# Binding the helices and loops of a bacterial STAS domain protein

A tryptophan sits on a helix of this bacterial STAS domain-containing protein, one turn from a tyrosine. Beside them, loops present a leucine, several arginines and stretches of exposed backbone. A 63-residue minibinder covers this site with its first and third helices.

Target sequence: MLKITRVTGTGTTTLMVSGRIRAEELPDLRRSVEAEPTRDVVLDLSEVSLVDVEVVRFLLHCEMQGIRLAHCPAYVREWMVREKRPP

Starting binder: SSSEEREEIREMVRQFTAYFGNPDFERAALRALEKARDNEIEEVARWIQRVFEVFARIRRAAA

This is the structural model for those sequences.
């Protein structure tokens, strides 16, 4: 089950994400990210276990938009790298 | 529910396998998930993640 905890500091909002993340849960995660349009956002992925490919694609878009990914699991990072490159 | 959790994990394994290969592990993971008790599902998911970490590292090293 996806859990999102928001920690707001000066100029930075950290979204602590835990559990398995599915494509069905992306609207909730997207809404949490978009609630901070004028602040630096960090996604802390230290407690994330399994993701599907739509989540991988979402994380790629987040990075392209300047959102930082903290503690991204190594396999998720490798999947993101592979999704970025053509076959 | 535990049925929904099992289905979600199965799909994640299938998707990872589509990108990284390794159908032998896919079969082992799906079998382990099928045999898991409801209170063991999270443990199986963490084991799957650990193996994904290994396979991703091997594929990076081979590239």

Every structure here is a model, and every effect on binding is a computed estimate that awaits experimental testing. Each variant makes one replacement in the best design so far and is compared with that design.

## The arginine loop and the central leucine

Binder E8, on the first helix, rests against target R22 and forms a salt bridge with it. Is this binder improved by E8K? It appears not; predicted binding worsens. The lysine finds a salt bridge with target E24 but puts a positive charge beside R22, which probably costs more than the new pairing returns.

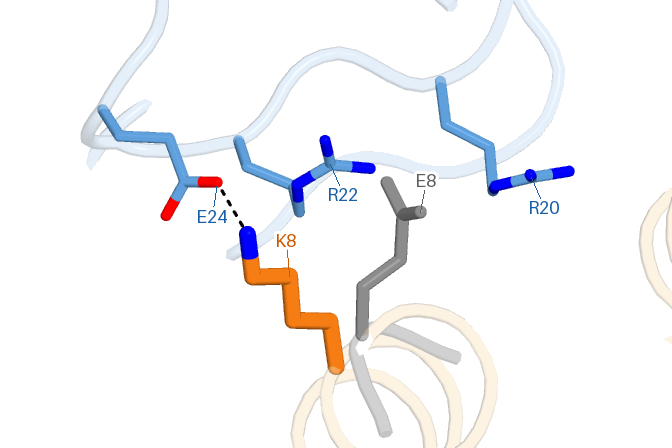
Close-up of E8K near target R20, R22 and E24, with the old side chain gray, the new one orange and target residues blue. The close-ups each come from a single predicted structure, whose polar contacts are dashed; the description keeps to bonds found in a majority of the models.

Binder I48, on the third helix, lies against target L50. Does I48W weaken or strengthen binding? It weakens it greatly in the prediction, and the model finds no reliable placement for the binder. With no contacts to inspect, we can only suspect that tryptophan is too bulky here.

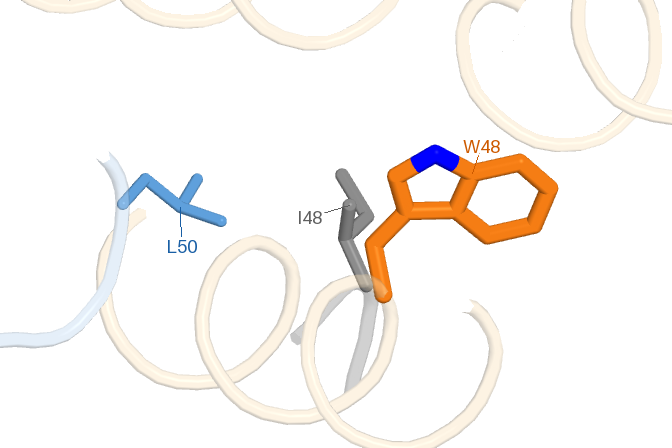
Close-up of I48W and target L50, with the variant laid onto the earlier design's pose.

## The third helix and the target's backbone

Binder E53 touches target A74 and Y75 and hydrogen-bonds to their backbone. Would E53D be a stronger or a weaker candidate? Stronger, it seems. Aspartate keeps the backbone bonds while giving up the packing against Y75, and binder R57 now touches A74. A carboxylate suits the exposed amides at the start of a helix, and the shorter side chain may hold it there with less flexibility to lose. E53D is carried forward.

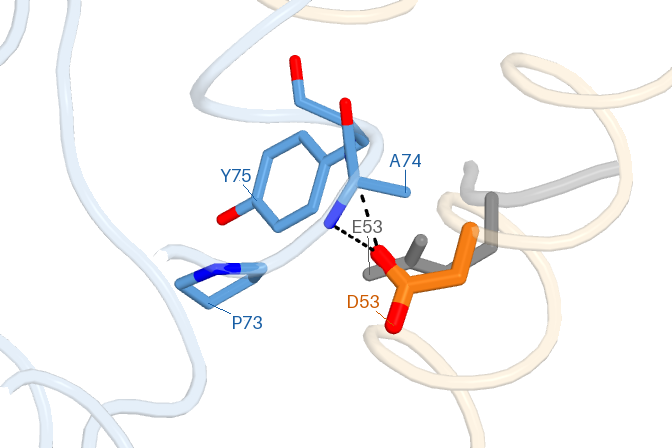
Close-up of E53D with target P73, A74 and Y75.

In this new design, binder I48 only grazes target L50. Is binding preserved with I48Y? No, the model has it sharply reduced. Tyrosine reaches target L50, Y75 and W79, but the binder shifts, and its first helix loses packing against target R20 and D52. Together with the tryptophan result, this suggests that a large ring cannot fit without disturbing the surrounding interface.

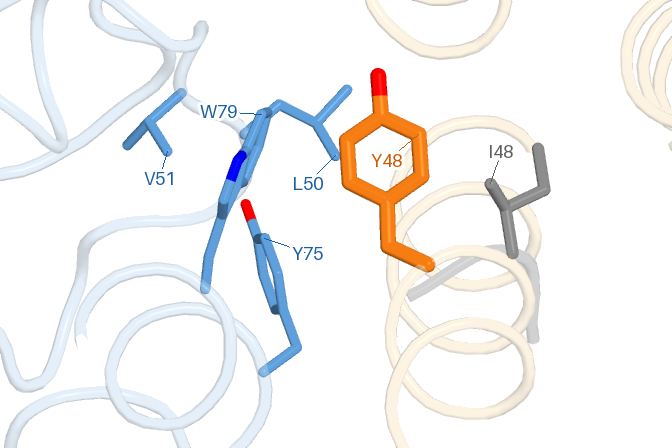
Close-up of I48Y with target L50, V51, Y75 and W79, the earlier binder laid onto the variant's pose.

Binder R46 just brushes target S49. What should we expect from R46Y? Probably much weaker engagement. The binder adopts a different pose, in which the tyrosine has no consistent partner. So small an original contact does not explain so large a loss.

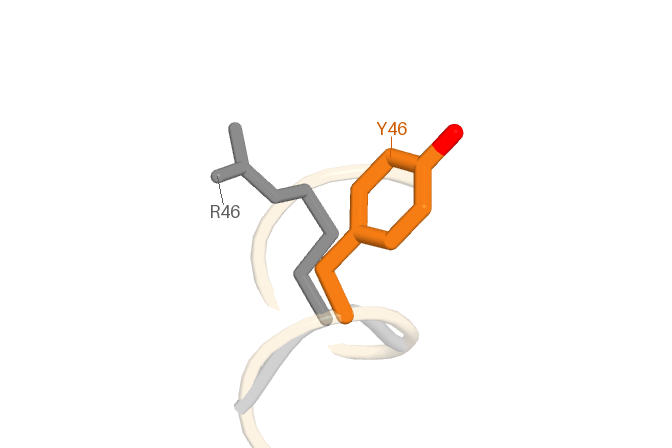
Close-up of R46Y, with the earlier binder laid onto the variant's pose.

Binder Q49 lies against target S49 and Y75. Is the binder improved by Q49R? It appears so in the model. Arginine retains those contacts, reaches target P73 and hydrogen-bonds to the backbone of target S46 and V48. Nearby, binder E42 gains a hydrogen bond to target S49. A long, positively charged side chain plausibly suits this loop and its exposed carbonyl oxygens. Q49R joins E53D in the best design so far.

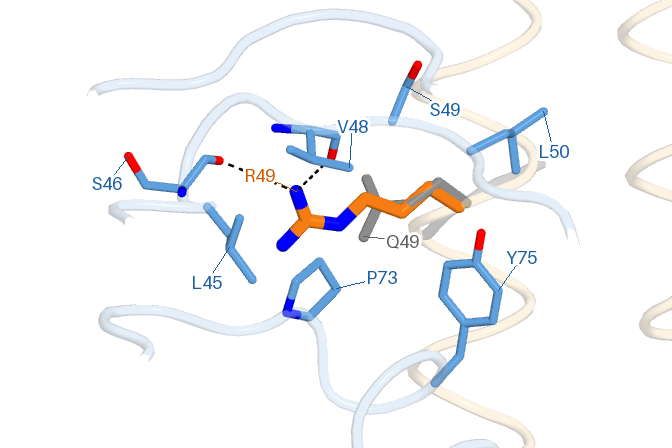
Close-up of Q49R with target S46, V48, S49, L50, P73 and Y75.

## Around the leucine and its neighboring aspartate

Binder M12, on the first helix, nestles among target R20, R22, L50, V51 and D52. Does M12Q weaken or strengthen binding? It is predicted to weaken it. Glutamine hydrogen-bonds to target D52 and the backbone of I21, but no longer packs against the arginines. The likely lesson is that new polar bonds do not repay the loss of methionine's broad nonpolar contact.

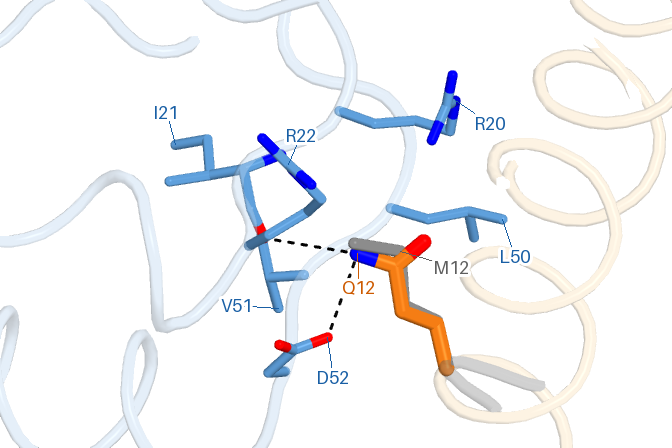
Close-up of M12Q with target R20, I21, R22, L50, V51 and D52.

Next door, binder E11 has no lasting contact with the target. Would E11R make a stronger or a weaker candidate? Neither; it seems equivalent. Arginine forms a salt bridge with target D52, but at the rim of an interface, water competes well for both charges, which may be why little is gained. The design keeps E11.

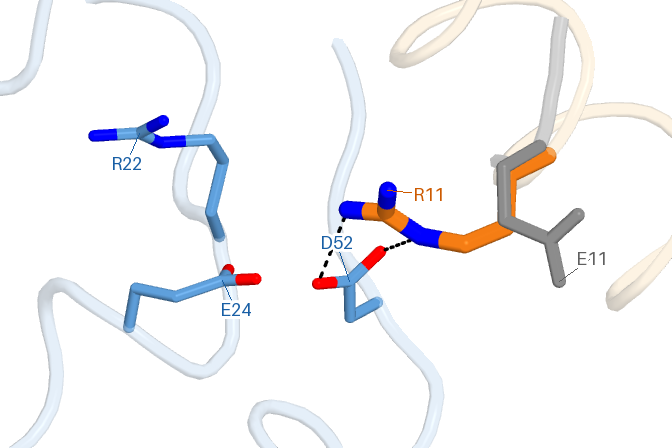
Close-up of E11R with target R22, E24 and D52.

Binder F52, on the third helix, touches both target L50 and Y75. Is binding preserved with F52M? No, it is expected to fall. Methionine still meets Y75 but loses L50. The broad, rigid ring probably spans these two hydrophobic residues better than a flexible chain can.

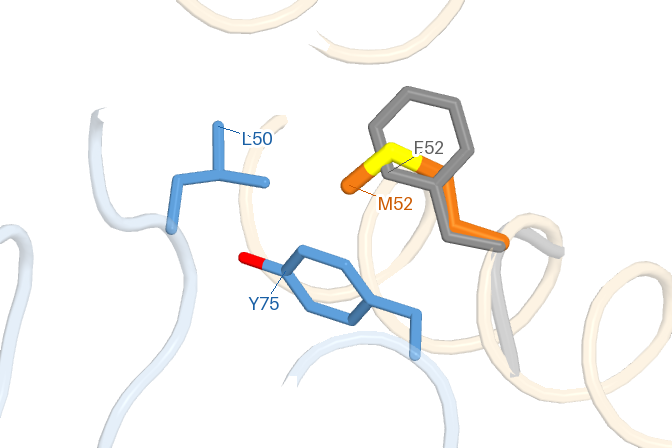
Close-up of F52M with target L50 and Y75.

## Beside the tryptophan

Binder Q15 lies against target D52 and W79 and hydrogen-bonds to the backbone of target V53. What would Q15E do to engagement? Probably weaken it. The binder settles differently, and the glutamate holds no steady contact. Although nearly the same shape as glutamine, it cannot donate a hydrogen bond and would bring a negative charge close to D52; either could account for the loss.

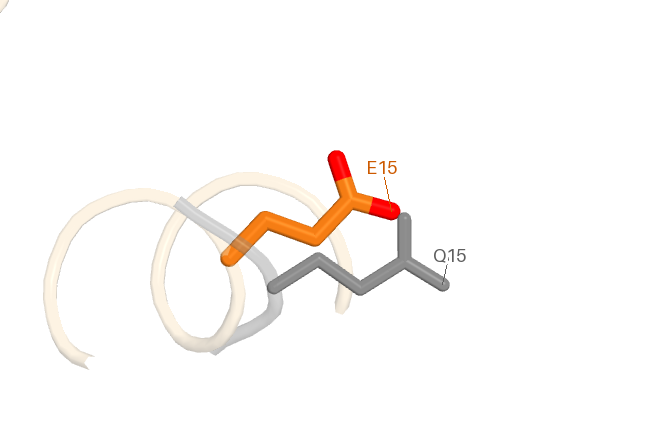
Close-up of Q15E, with the earlier binder laid onto the variant's pose.

One turn along, binder Y19 touches target V53, W79 and E83. It hydrogen-bonds to E83, and its backbone bonds to target R82. Is the binder improved by Y19S? It appears not; predicted binding is about the same. Serine gives up V53 and E83, but still touches W79, gains a hydrogen bond to it and keeps the backbone bond to R82. The large ring thus seems dispensable when another polar contact is available. The design keeps Y19.

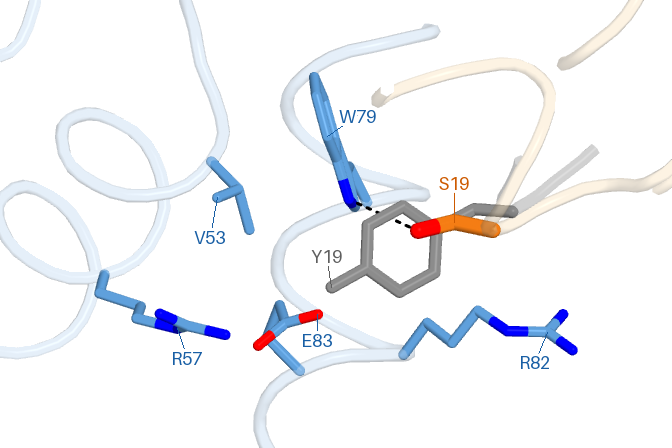
Close-up of Y19S with target V53, R57, W79, R82 and E83.

## Polar contacts across the site

Binder E42, on the third helix, forms a salt bridge with target R20 and a hydrogen bond with target S49. Does E42R weaken or strengthen binding? It weakens it severely, by the model's estimate. The binder takes another pose, leaving the new arginine without a regular partner. As at binder position 8, turning an acid into a base beside a target arginine probably replaces attraction with repulsion.

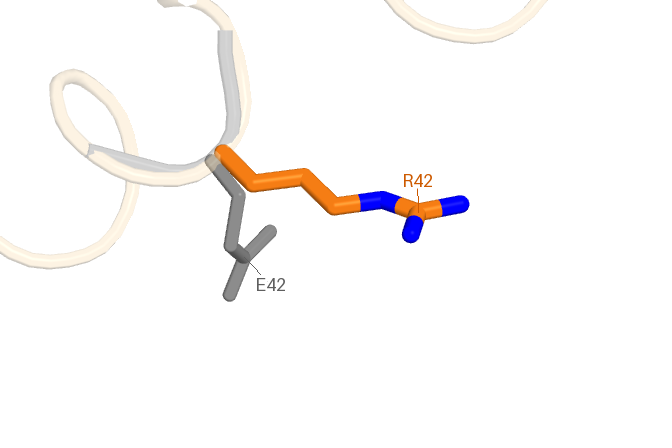
Close-up of E42R, with the earlier binder laid onto the variant's pose.

Binder D53 touches target A74 and bonds to the backbone of A74 and Y75. Would D53L be a stronger or a weaker candidate? Much weaker, it seems. Leucine packs against both residues but cannot make their hydrogen bonds. Binder R57 gains a salt bridge with target E78, while the first helix loses contacts with target D52, W79 and R82. Covering backbone amides without giving them a partner is a likely source of the penalty.

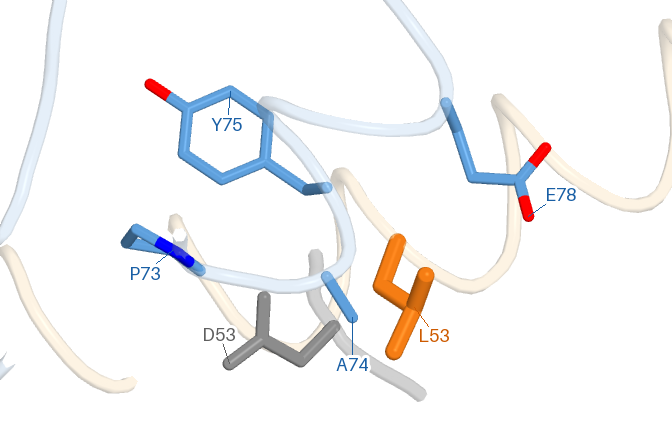
Close-up of D53L with target P73, A74, Y75 and E78.

Binder Y19 lies along target V53 and W79 and hydrogen-bonds to target E83. Is binding preserved with Y19F, which removes only the hydroxyl? No, predicted binding is reduced. The pose changes, and phenylalanine makes no persistent contact. Since serine is tolerated here, a hydroxyl able to bond with the target may matter more than the ring.

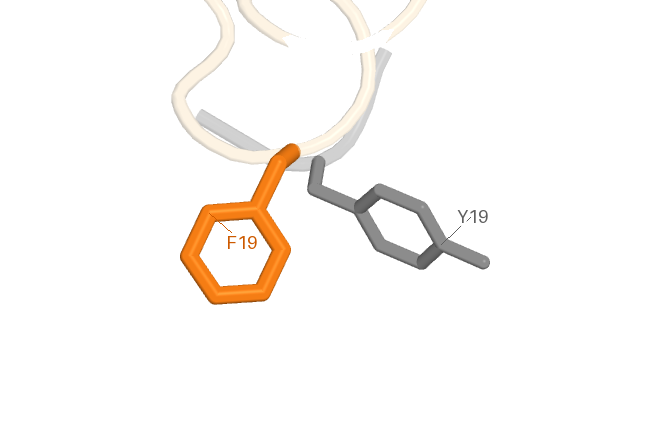
Close-up of Y19F, with the earlier binder laid onto the variant's pose.

## The face of the third helix

Binder A45 sits against target R20 and L50. What follows from A45I? Probably a large drop in engagement. The binder is modeled in a different pose, with the isoleucine making no dependable contact. If even alanine's methyl group reaches the target, there may be no room for a branched side chain.

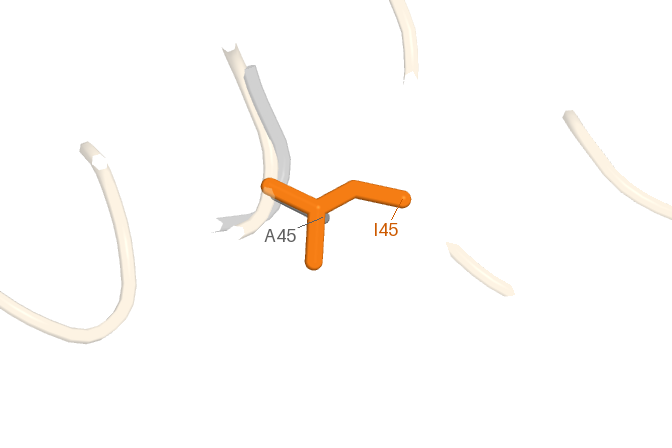
Close-up of A45I, with the earlier binder laid onto the variant's pose.

Binder R49 touches target S49, P73 and Y75 and bonds to the backbone of target S46 and V48. Is the binder improved by R49K? It appears not; the prediction hardly changes. Lysine retains the packing but loses those hydrogen bonds. This suggests that arginine's advantage over glutamine owes more to reach or positive charge, which lysine shares, than to the particular bonds. The design keeps R49.

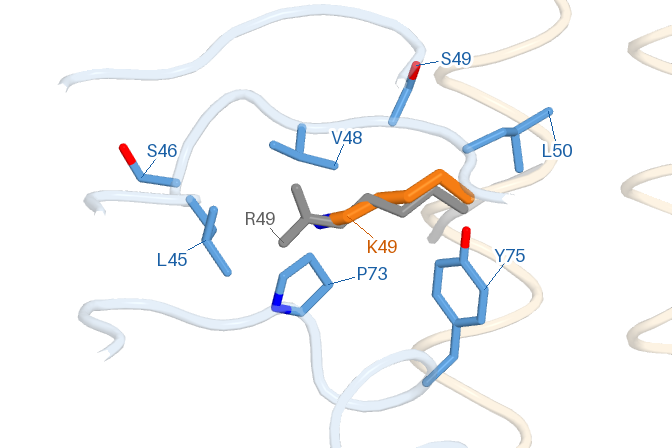
Close-up of R49K with target S46, V48, S49, L50, P73 and Y75.

Binder D53 holds the backbone of target A74 and Y75 with its carboxylate. Does D53H weaken or strengthen binding? It is computed to weaken it greatly. The binder moves to another pose, and histidine finds no stable contact. Although polar, it is bulkier and lacks the negative charge. Taken with glutamate and leucine, it points to a site that prefers an acid, especially a short one.

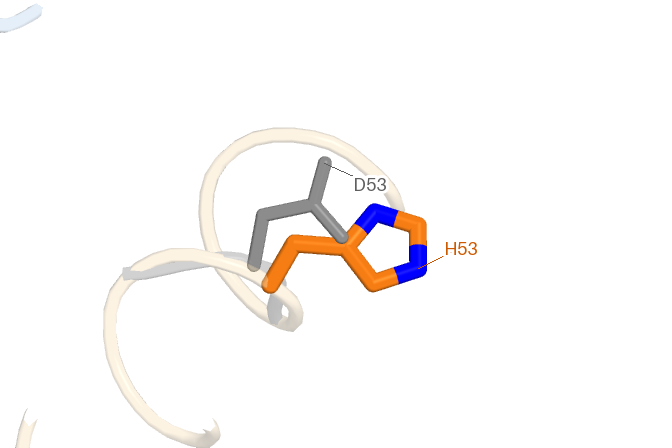
Close-up of D53H, with the earlier binder laid onto the variant's pose.

## What this target wants from a binder

The best design overall carries E53D and Q49R. It is predicted to bind far better than the starting binder, and its interface is modeled with confidence.

Final binder: SSSEEREEIREMVRQFTAYFGNPDFERAALRALEKARDNEIEEVARWIRRVFDVFARIRRAAA

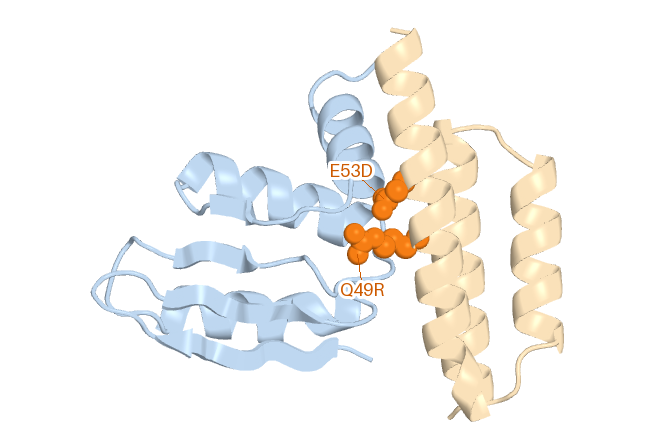
The whole final complex, with the target pale blue, the binder pale orange and the side chains changed by E53D and Q49R as orange spheres.

The predictions favor a closely fitted nonpolar center around target L50 and Y75: methionine at binder position 12, phenylalanine at 52, a small residue at 45 and a moderate aliphatic one at 48. Binder F16 also lies against target Y75 and W79, though no variant tests it.

Around that center, they favor a short acid at binder position 53 for the backbone of target A74 and Y75, and arginine or lysine at binder position 49 to reach target P73. Acids at binder positions 8 and 42 suit target R22 and R20. Beside target W79, the models prefer a neutral amide at binder position 15 and a hydroxyl-bearing residue at 19.

They argue against reversing the charges that face the target's arginines, adding bulk at binder positions 45 or 48, and giving up the acid at 53. Binder R46 is best retained too, although its contacts do not show why. An extra salt bridge at the rim, as from binder position 11, brings no predicted gain.